# Side-chain choices for a minibinder against a Chloroflexus inositol-phosphate phosphatase

The site on this inositol-phosphate phosphatase from Chloroflexus poses an awkward chemical problem. It is a largely helical surface where low-lying alanines sit beside bulky methionine and tryptophan side chains, with charged groups close by. A binder has to fit that uneven nonpolar relief while giving the charges either a partner or access to water.

The structures and binding effects described here all come from computation, and none is an experimental measurement.

Target sequence: MEIDIALVRAWAQQAGDMLLRSYFNQVSPERKLDKSLVTAADRAIEDWLRAAIHARFPDHGVLGEERDPVGLDREYIWVIDPIDGTSSFVSGLPMWAVSIGILRRGEPQAGVIYLPVLGDCYWAVAGGQAFWNDVPIQVAPPQPPGPNDWIAIPSTFHRAYTIHYPGKVRVLGSVAADCCYVARGQAKAAIIGKAKVWDVAAGWVIVQAAGGVVCPLEGTLPDWMTLLQTIRLPAPVVIGHPQQVTQVCAVVRRIKP

Starting binder, 63 residues: MNEEDKKWFEKLLKEAVEDAKKNGVDDDEKAIETLKNSFKVIFGLDESDLDEIVDEVLKEFRS

This is the structural model for those sequences.
């Protein structure tokens, strides 16, 4: 059965809009931050998404953070992350997202990322264009970075790496958001740490559909069927136009003991 | 439970039940329970109000 991307967009939006209620309660001056409430909301939304997928697509598999995987041998596998950027969510920062990726026969096939605080939906189907809401988007074209160009990096990148990028570096606080801003051409590139597969599945499709690539800082990436078993990327990756990725890789150095 | 939240719950519930019926999923109880739990956890809503809506929707689709 062919998957209608509009349905996936609607599910991501419903999930994110429900989570917004929990998010705004936490930023209230009368409300204390409570990680246990965030965990309960994350689990409730994952369970709901799993049940919605099963009701509509009973022969599809599902992988997410909070529950055991189902059907990792199926033709279609949903890779879901109800709150990408949990630290941002808990801290009251706006950069967190619902991420829904879909693999077909072990290859990224569709992705939706919804940023509820911003009201932005990014999506793509493999072989098509990438979209920000209904506007087609592309990664930034290749050109030498100027002082006002920027890349996104992980919050802990400085612990293991140095970077001599001639422009600016920013920490957005969500892997899904990093993918969106690269795909839209606002960030020239992004460095993503050793993320889990549900952090990158949707963004992978969106970045590729926008003309970008996903390249490891070191070694090689295994196929997605392997990633579904090992869960975590074996190395940090750089995303963006191939020439931008090359430029970033040239200025990143691992800190030696 | 305010009326907007009840309408939102009812809309999503109808979609889940319709999907299950169309796709030959005979047991929609899990979809119903996860949706109820989402609204309980996120909105702090009374289970009895949600159960009334569930009963009315199921009469429409299971009759």
């Amino acid at each position: 059965m062919e998957i209608d991307i509009a349905l996936v967009r609607a599910w991501a939006q419903q999930a994110g809009d429900m989570l917004l209620r929990s998010y705004f309660n936490q930023v209230s001056p009368e409300r204390k931050l409570d990680k246990s409430l965030v965990t309960a909301a994350d689990r409730a939304i994952e369970d709901w998404l799993r049940a919605a997928i099963h009701a509509r697509f009973p022969d599809h598999g599902v992988l997410g953070e909070e529950r055991d995987p189902v059907g990792l041998d199926r033709e279609y596998i949903w890779v879901i992350d109800p709150i990408d950027g949990t630290s941002s969510f808990v801290s009251g920062l706006p950069m967190w997202a619902v991420s829904i990726g879909i693999l077909r026969r072990g290859e990224p096939q569709a992705g939706v990322i919804y940023l509820p605080v911003l009201g932005d939906c990014y999506w793509a189907v493999a072989g098509g264009q990438a979209f920000w809401n209904d506007v087609p988007i592309q990664v930034a074209p290749p050109q030498p970075p100027g002082p006002n160009d920027w890349i996104a990096i992980p919050s802990t990148f400085h612990r293991a790496y140095t970077i001599h990028y001639p422009g600016k570096v920013r920490v957005l606080g969500s892997v899904a958001a990093d993918c969106c801003y690269v795909a839209r051409g606002q960030a020239k590139a992004a460095i993503i740490g050793k993320a889990k597969v549900w952090d990158v599945a949707a963004g992978w499709v969106i970045v590729q559909a926008a003309g970008g690539v996903v390249c490891p800082l070191e070694g090689t990436l295994p196929d997605w069927m392997t990633l579904l078993q090992t869960i975590r990327l074996p190395a940090p990756v750089v995303i963006g136009h191939p020439q931008q990725v090359t430029q970033v890789c040239a200025v990143v150095r691992r800190i030696k003991p | 439970m305010n009326e907007e939240d009840k309408k939102w719950f009812e809309k999503l519930l109808k979609e889940a039940v319709e999907d299950a019926k169309k796709n030959g999923v005979d047991d929609d109880e899990k979809a119903i329970e996860t949706l109820k739990n989402s609204f309980k956890v996120i909105f702090g809503l009374d289970e009895s109000d949600l159960d009334e809506i569930v009963d009315e929707v199921l009469k429409e689709f299971r009759s």

The binder meets the site with two helices and the loop between them. Each candidate is made from, and compared with, the best design so far, which we call the parent.

## L12M/A16I

Both positions lie on the binder's first helix. L12 rests against the target's Q14 and W48, while A16 only grazes its A55.

Placed in the parent, L12M/A16I seems highly favorable to predicted binding, and both substitutions are carried forward. M12 keeps target W48 and trades Q14 for M18, and I16 lightly brushes target W48 and A55. Elsewhere, binder I42 picks up target A41 and binder T34 loses target A51. A flexible methionine and a larger aliphatic group plausibly fill the space around the tryptophan better, though we cannot divide the credit.

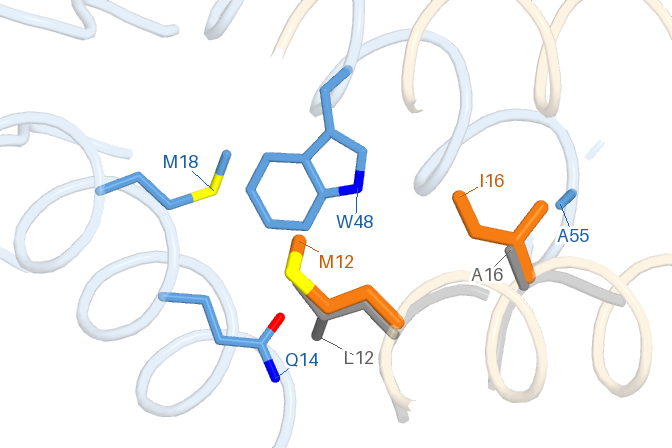
L12M/A16I, with old side chains in gray, new ones in orange, and target Q14, M18, W48 and A55 in blue. In every panel, a dashed line is a polar contact in that particular model; only those that persist from model to model count as bonds in the text.

## D19N

Further along the first helix, D19 lies against target A55 and R56 and forms a salt bridge with the arginine.

The D19N variant's predicted affinity is much lower than the parent's. N19 touches the same residues, but the salt bridge is gone, and new contacts from binder D27 and A31 to target H54 and A51, respectively, do not compensate. Because asparagine is nearly the same shape as aspartate, the missing charge is the likely cause.

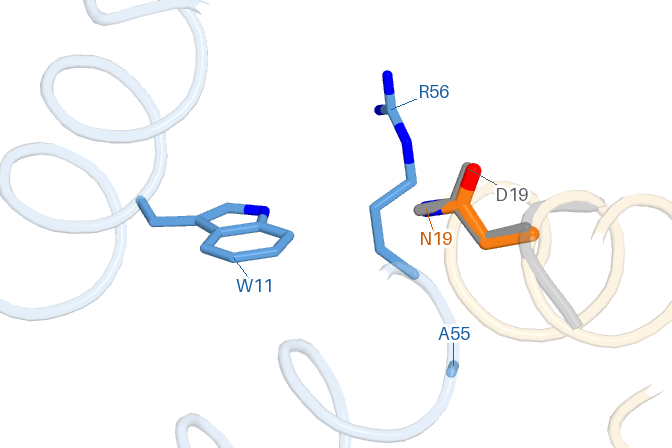
D19N beside target W11, A55 and R56.

## D19M/S38M

This candidate puts methionine in place of both D19, the partner of target R56, and S38, which sits on the second helix against target A44.

The computed effect on binding is severely detrimental. The binder cannot be placed reliably, so there are no new contacts to interpret. Losing the charge could be enough, and a long side chain at position 38 may add crowding.

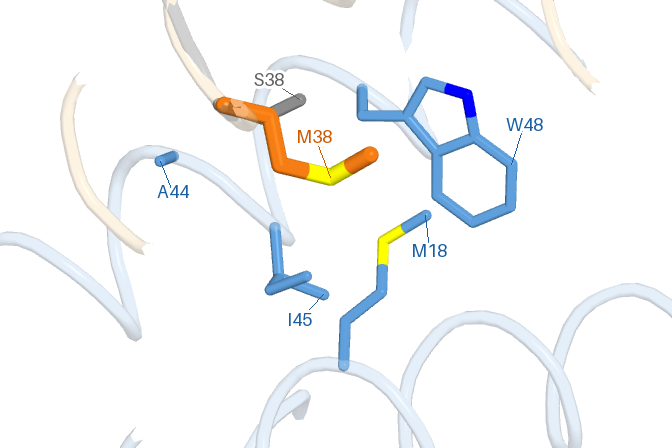
S38M with target M18, A44, I45 and W48.

## W8M/V25G

W8, on the first helix, leans on target D17 and M18. V25, in the loop, covers target A55 and P58.

Against the parent, W8M/V25G is predicted to be far weaker, and no dependable binding geometry emerges. Both substitutions remove nonpolar surface, and glycine may also loosen the loop, so either could be responsible.

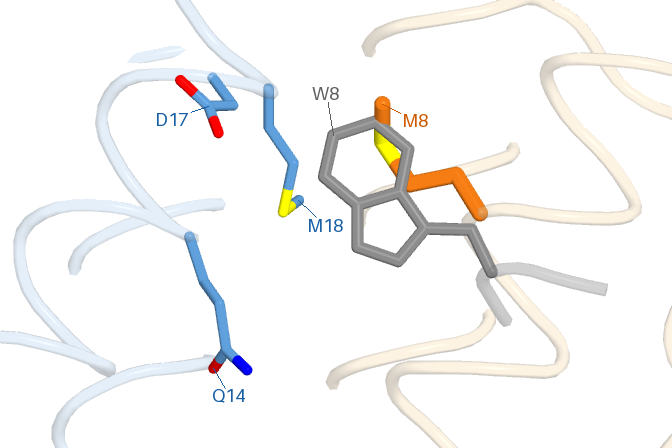
W8M near target Q14, D17 and M18.

## I42L

On the second helix, I42 contacts target M18, R21, A41 and I45.

With I42L, the modelled binder holds the target more firmly, and this becomes the parent. L42 keeps target M18, A41 and I45, gives up R21, and reaches S22 and A44. The two side chains are isomers, so shape probably matters: branching further from the backbone may spread leucine better over this patch. Its greater helix propensity could also help.

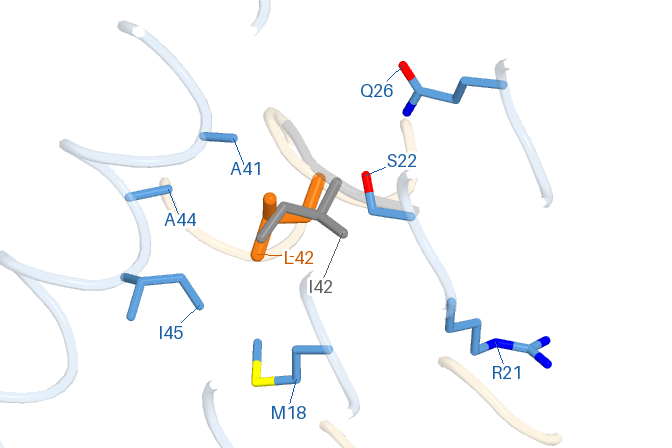
I42L among target M18, R21, S22, A41, A44 and I45.

## V25M/S38T

In the parent, V25 sits on target A55 and P58, while S38 touches target A44 and hydrogen-bonds to its backbone.

The predicted interaction suffers badly with V25M/S38T. M25 makes only glancing contact with target A55, and T38 meets target M18 instead of A44. Binder D19 no longer rests against target A55 and R56, and binder N23 loses its hydrogen bond to the A55 backbone, although binder E15 gains one to target Q14. Such scattered changes suggest that added bulk at one or both positions shifts the whole binder.

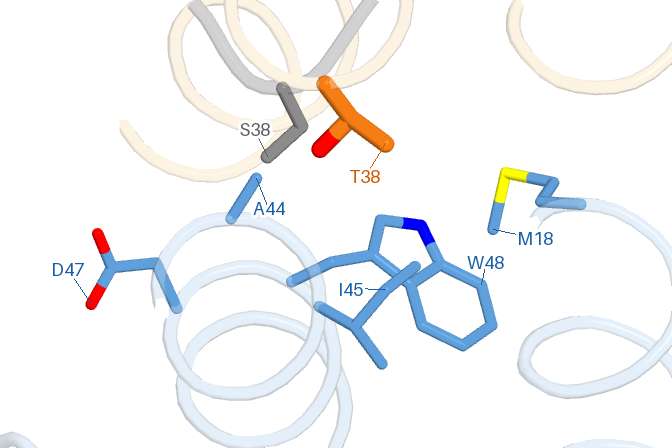
S38T with target M18, A44, I45, D47 and W48.

## F43H

F43, on the second helix, lies against target M18 and R21.

In the model, F43H appears unfavorable to binding. H43 has the same two neighbors, but binder L42 loses touch with target S22. A smaller, more polar ring is presumably a poorer match for methionine and the aliphatic stem of arginine.

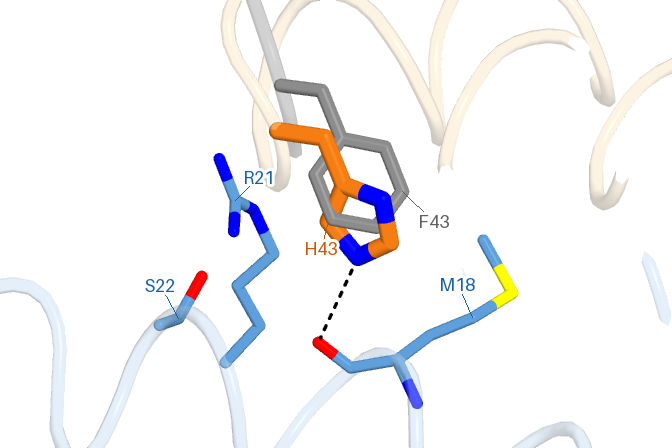
F43H next to target M18, R21 and S22.

## I16H/L35G

I16 skims target W48, A51, A52 and A55, and L35 meets the same tryptophan from the second helix.

The variant's computed affinity falls far below the parent's, and its position on the target is uncertain. Histidine brings polarity to a nonpolar patch, while glycine removes a side chain and tends to destabilize helices. Either might account for the loss.

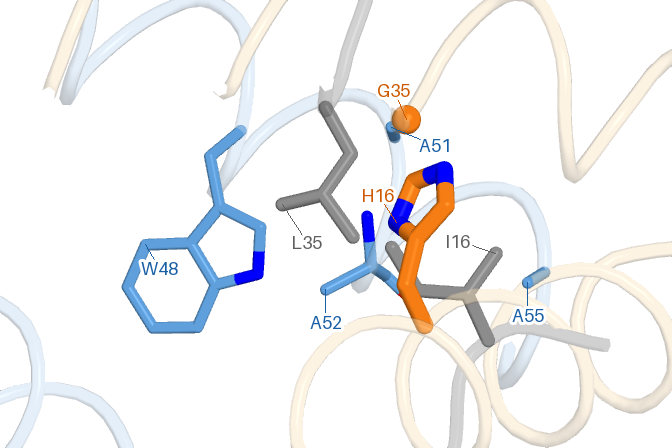
I16H/L35G laid onto the parent's pose, with target W48, A51, A52 and A55.

## D19S

Here serine replaces the aspartate that contacts target A55 and pairs with target R56.

The effect on predicted binding is strongly detrimental. S19 still touches R56, but without a salt bridge, and binder N23 loses both its hydrogen bond to the R56 backbone and its contact with target P58. Together with D19N, this argues that a neutral polar group cannot stand in for the carboxylate.

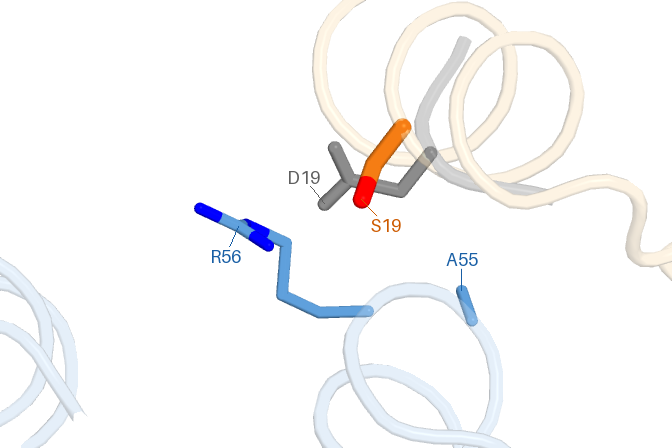
D19S facing target A55 and R56.

## D19A/A20L

This pair changes D19, with its salt bridge to target R56, and the adjacent A20, which just reaches target A55.

Compared with the parent, D19A/A20L is expected to bind more weakly. A19 and L20 both contact target A55, and neither engages R56. The penalty is milder than for the other D19 variants, perhaps because leucine adds nonpolar contact or because alanine suits the helix, but neither substitution is tested alone.

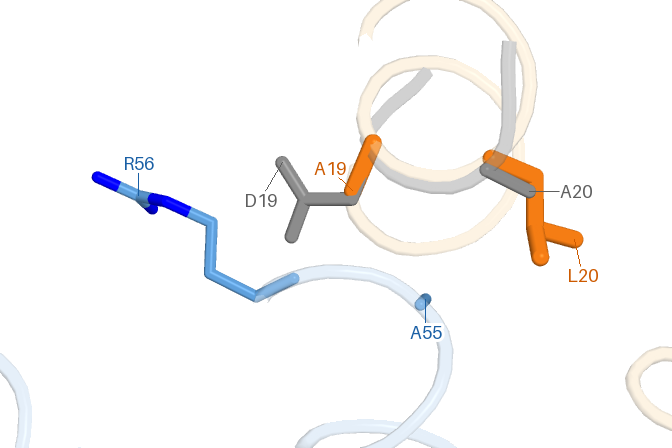
D19A/A20L beside target A55 and R56.

## L35G/L42Y

Both leucines belong to the second helix. L35 touches target W48, and L42 spans target M18, S22, A41, A44 and I45.

With L35G/L42Y, the binder is predicted to hold on far less firmly, and the model settles on no trustworthy arrangement. L35G also appears in the candidate with I16H, which makes it a suspect and leaves the effect of tyrosine itself unknown.

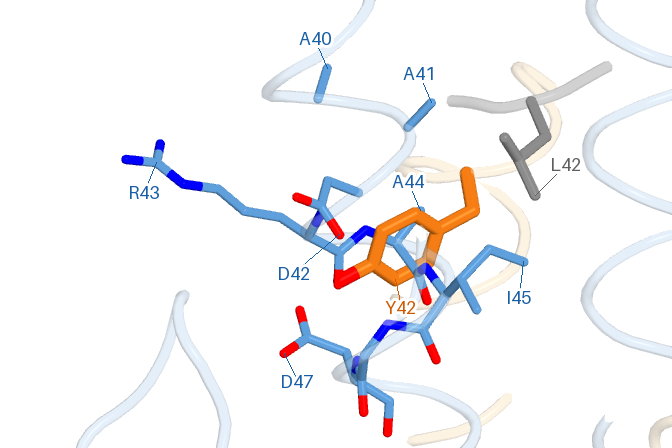
L42Y laid onto the parent's pose, along target residues A40 to D47.

## V25L/T34N

V25 contacts target A55 and P58 from the loop, and T34 contacts target D47 from the second helix.

The modelled interaction suffers greatly with V25L/T34N. L25 retains P58 but loses A55, and N34 stays on D47. Binder A31 gains target A51, while binder L42 loses target S22. Leucine may fit the loop position less well than valine, but these modest changes do not explain so large a drop.

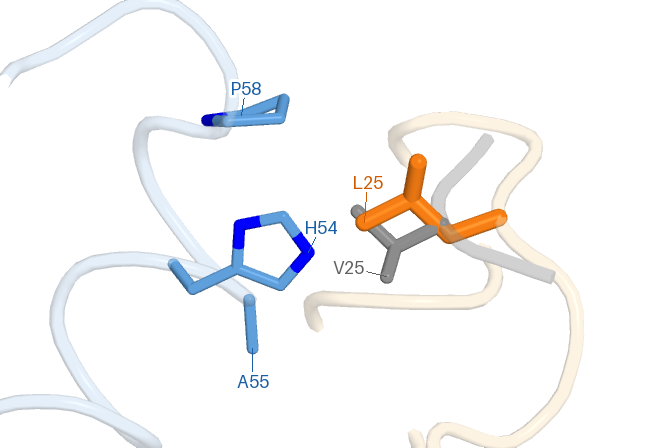
V25L near target H54, A55 and P58.

## D28L/L42F

D28, early in the second helix, has no consistent contact with the target. L42 occupies the patch formed by target M18, S22, A41, A44 and I45.

D28L/L42F looks very favorable to predicted binding, and the candidate becomes the parent. F42 loses target I45 but extends to target L19 and A40, while L28 lightly touches target A51, H54 and A55. Binder I16 settles against target A51 and A52, and binder A20 against A55. In exchange, binder W8 leaves target D17, binder F43 leaves target R21, and binder S38 loses its hydrogen bond to the target's A44 backbone.

A broad ring may cover the alanine-rich surface better, and removing a charge at position 28 may let the other end sit closer. The two contributions cannot be separated.

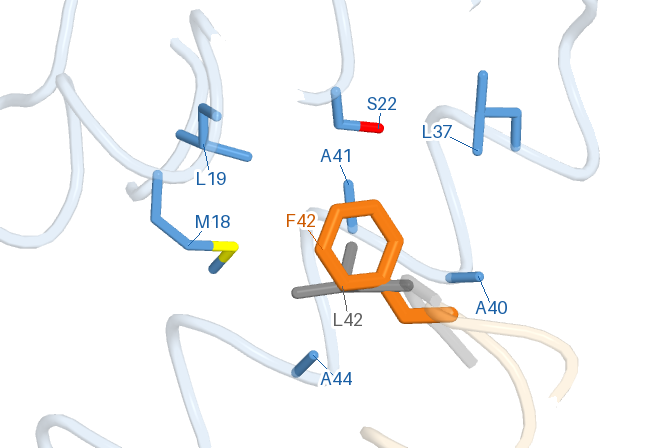
L42F, with the old binder laid onto the new pose, among target M18, L19, S22, A40, A41 and A44.

## T34H/F39M

T34 rests on target D47. F39, also on the second helix, nestles among target M18, A44 and W48.

The variant's expected affinity is much lower than the parent's. H34 only brushes target D47 and R67, and M39 makes no lasting contact. Binder L35 and S38 also lose their contacts with target D47 and R43, respectively. Removing the central aromatic ring is an appealing explanation, but histidine may share the blame.

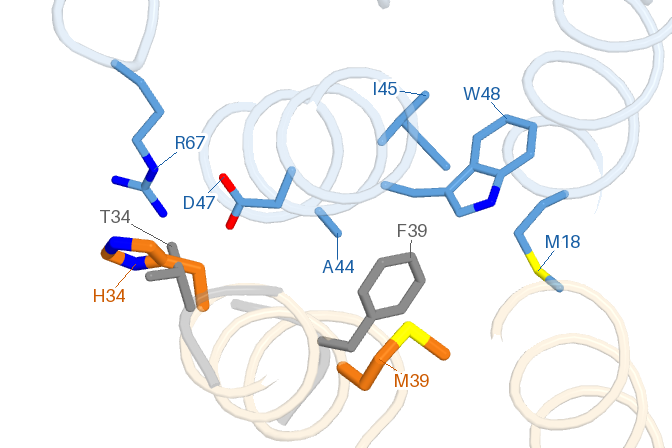
T34H/F39M with target M18, A44, D47, W48 and R67.

## E4L/S38V

E4, early in the first helix, lies along target R21 and forms a salt bridge with it. S38 now touches target R43 and A44 and hydrogen-bonds to target D47.

The computed effect of E4L/S38V is highly detrimental, with no reliable placement of the binder. Neither new side chain can make its predecessor's polar interaction, which is a plausible cause at either position.

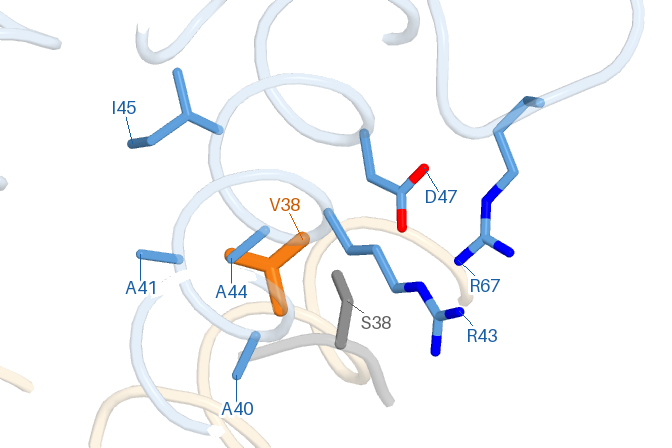
S38V laid onto the parent's pose, near target R43, A44 and D47.

## The resulting design

The best design is the D28L/L42F candidate, which differs from the start by L12M/A16I/D28L/I42F. It is predicted to bind far better than the start, and its interface is modelled with confidence.

Final sequence: MNEEDKKWFEKMLKEIVEDAKKNGVDDLEKAIETLKNSFKVFFGLDESDLDEIVDEVLKEFRS

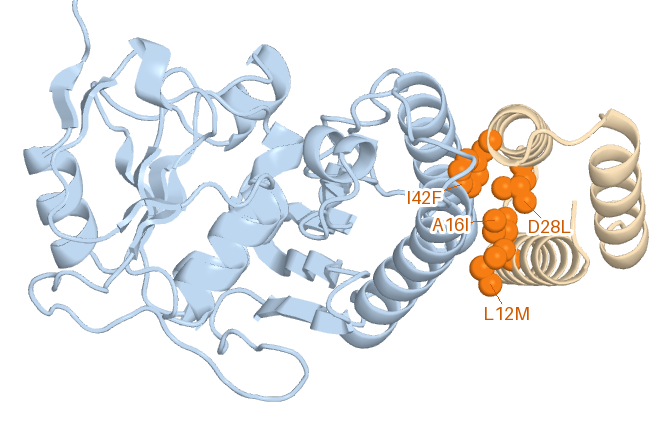
The whole final complex, with the target in pale blue, the binder in pale orange, and side chains that differ from the start as orange spheres.

## What this target wants from a binder

The predictions favor generous nonpolar coverage of the center. Binder W8, M12 and F39 gather around target M18 and W48, I16 covers target A51 and A52, and F42 spreads from target M18 to A44. At binder position 42, leucine outperforms isoleucine, and phenylalanine does better still when accompanied by L28. At position 43, phenylalanine is preferred to histidine.

At the edges, the models favor acidic partners for the target's arginines. The clearest case is binder D19 with target R56, while E4 and D5 pair with target R21 on less direct evidence. Hydrogen bonds complete the rim, from binder N23 to the target backbone at A55 and R56, from D27 to target H54, and from S38 to target D47.

Above all, the predictions argue against neutralizing binder D19. They also discourage glycine at position 35, larger side chains at 38, and replacing V25 or T34, although those cautions rest entirely on paired substitutions.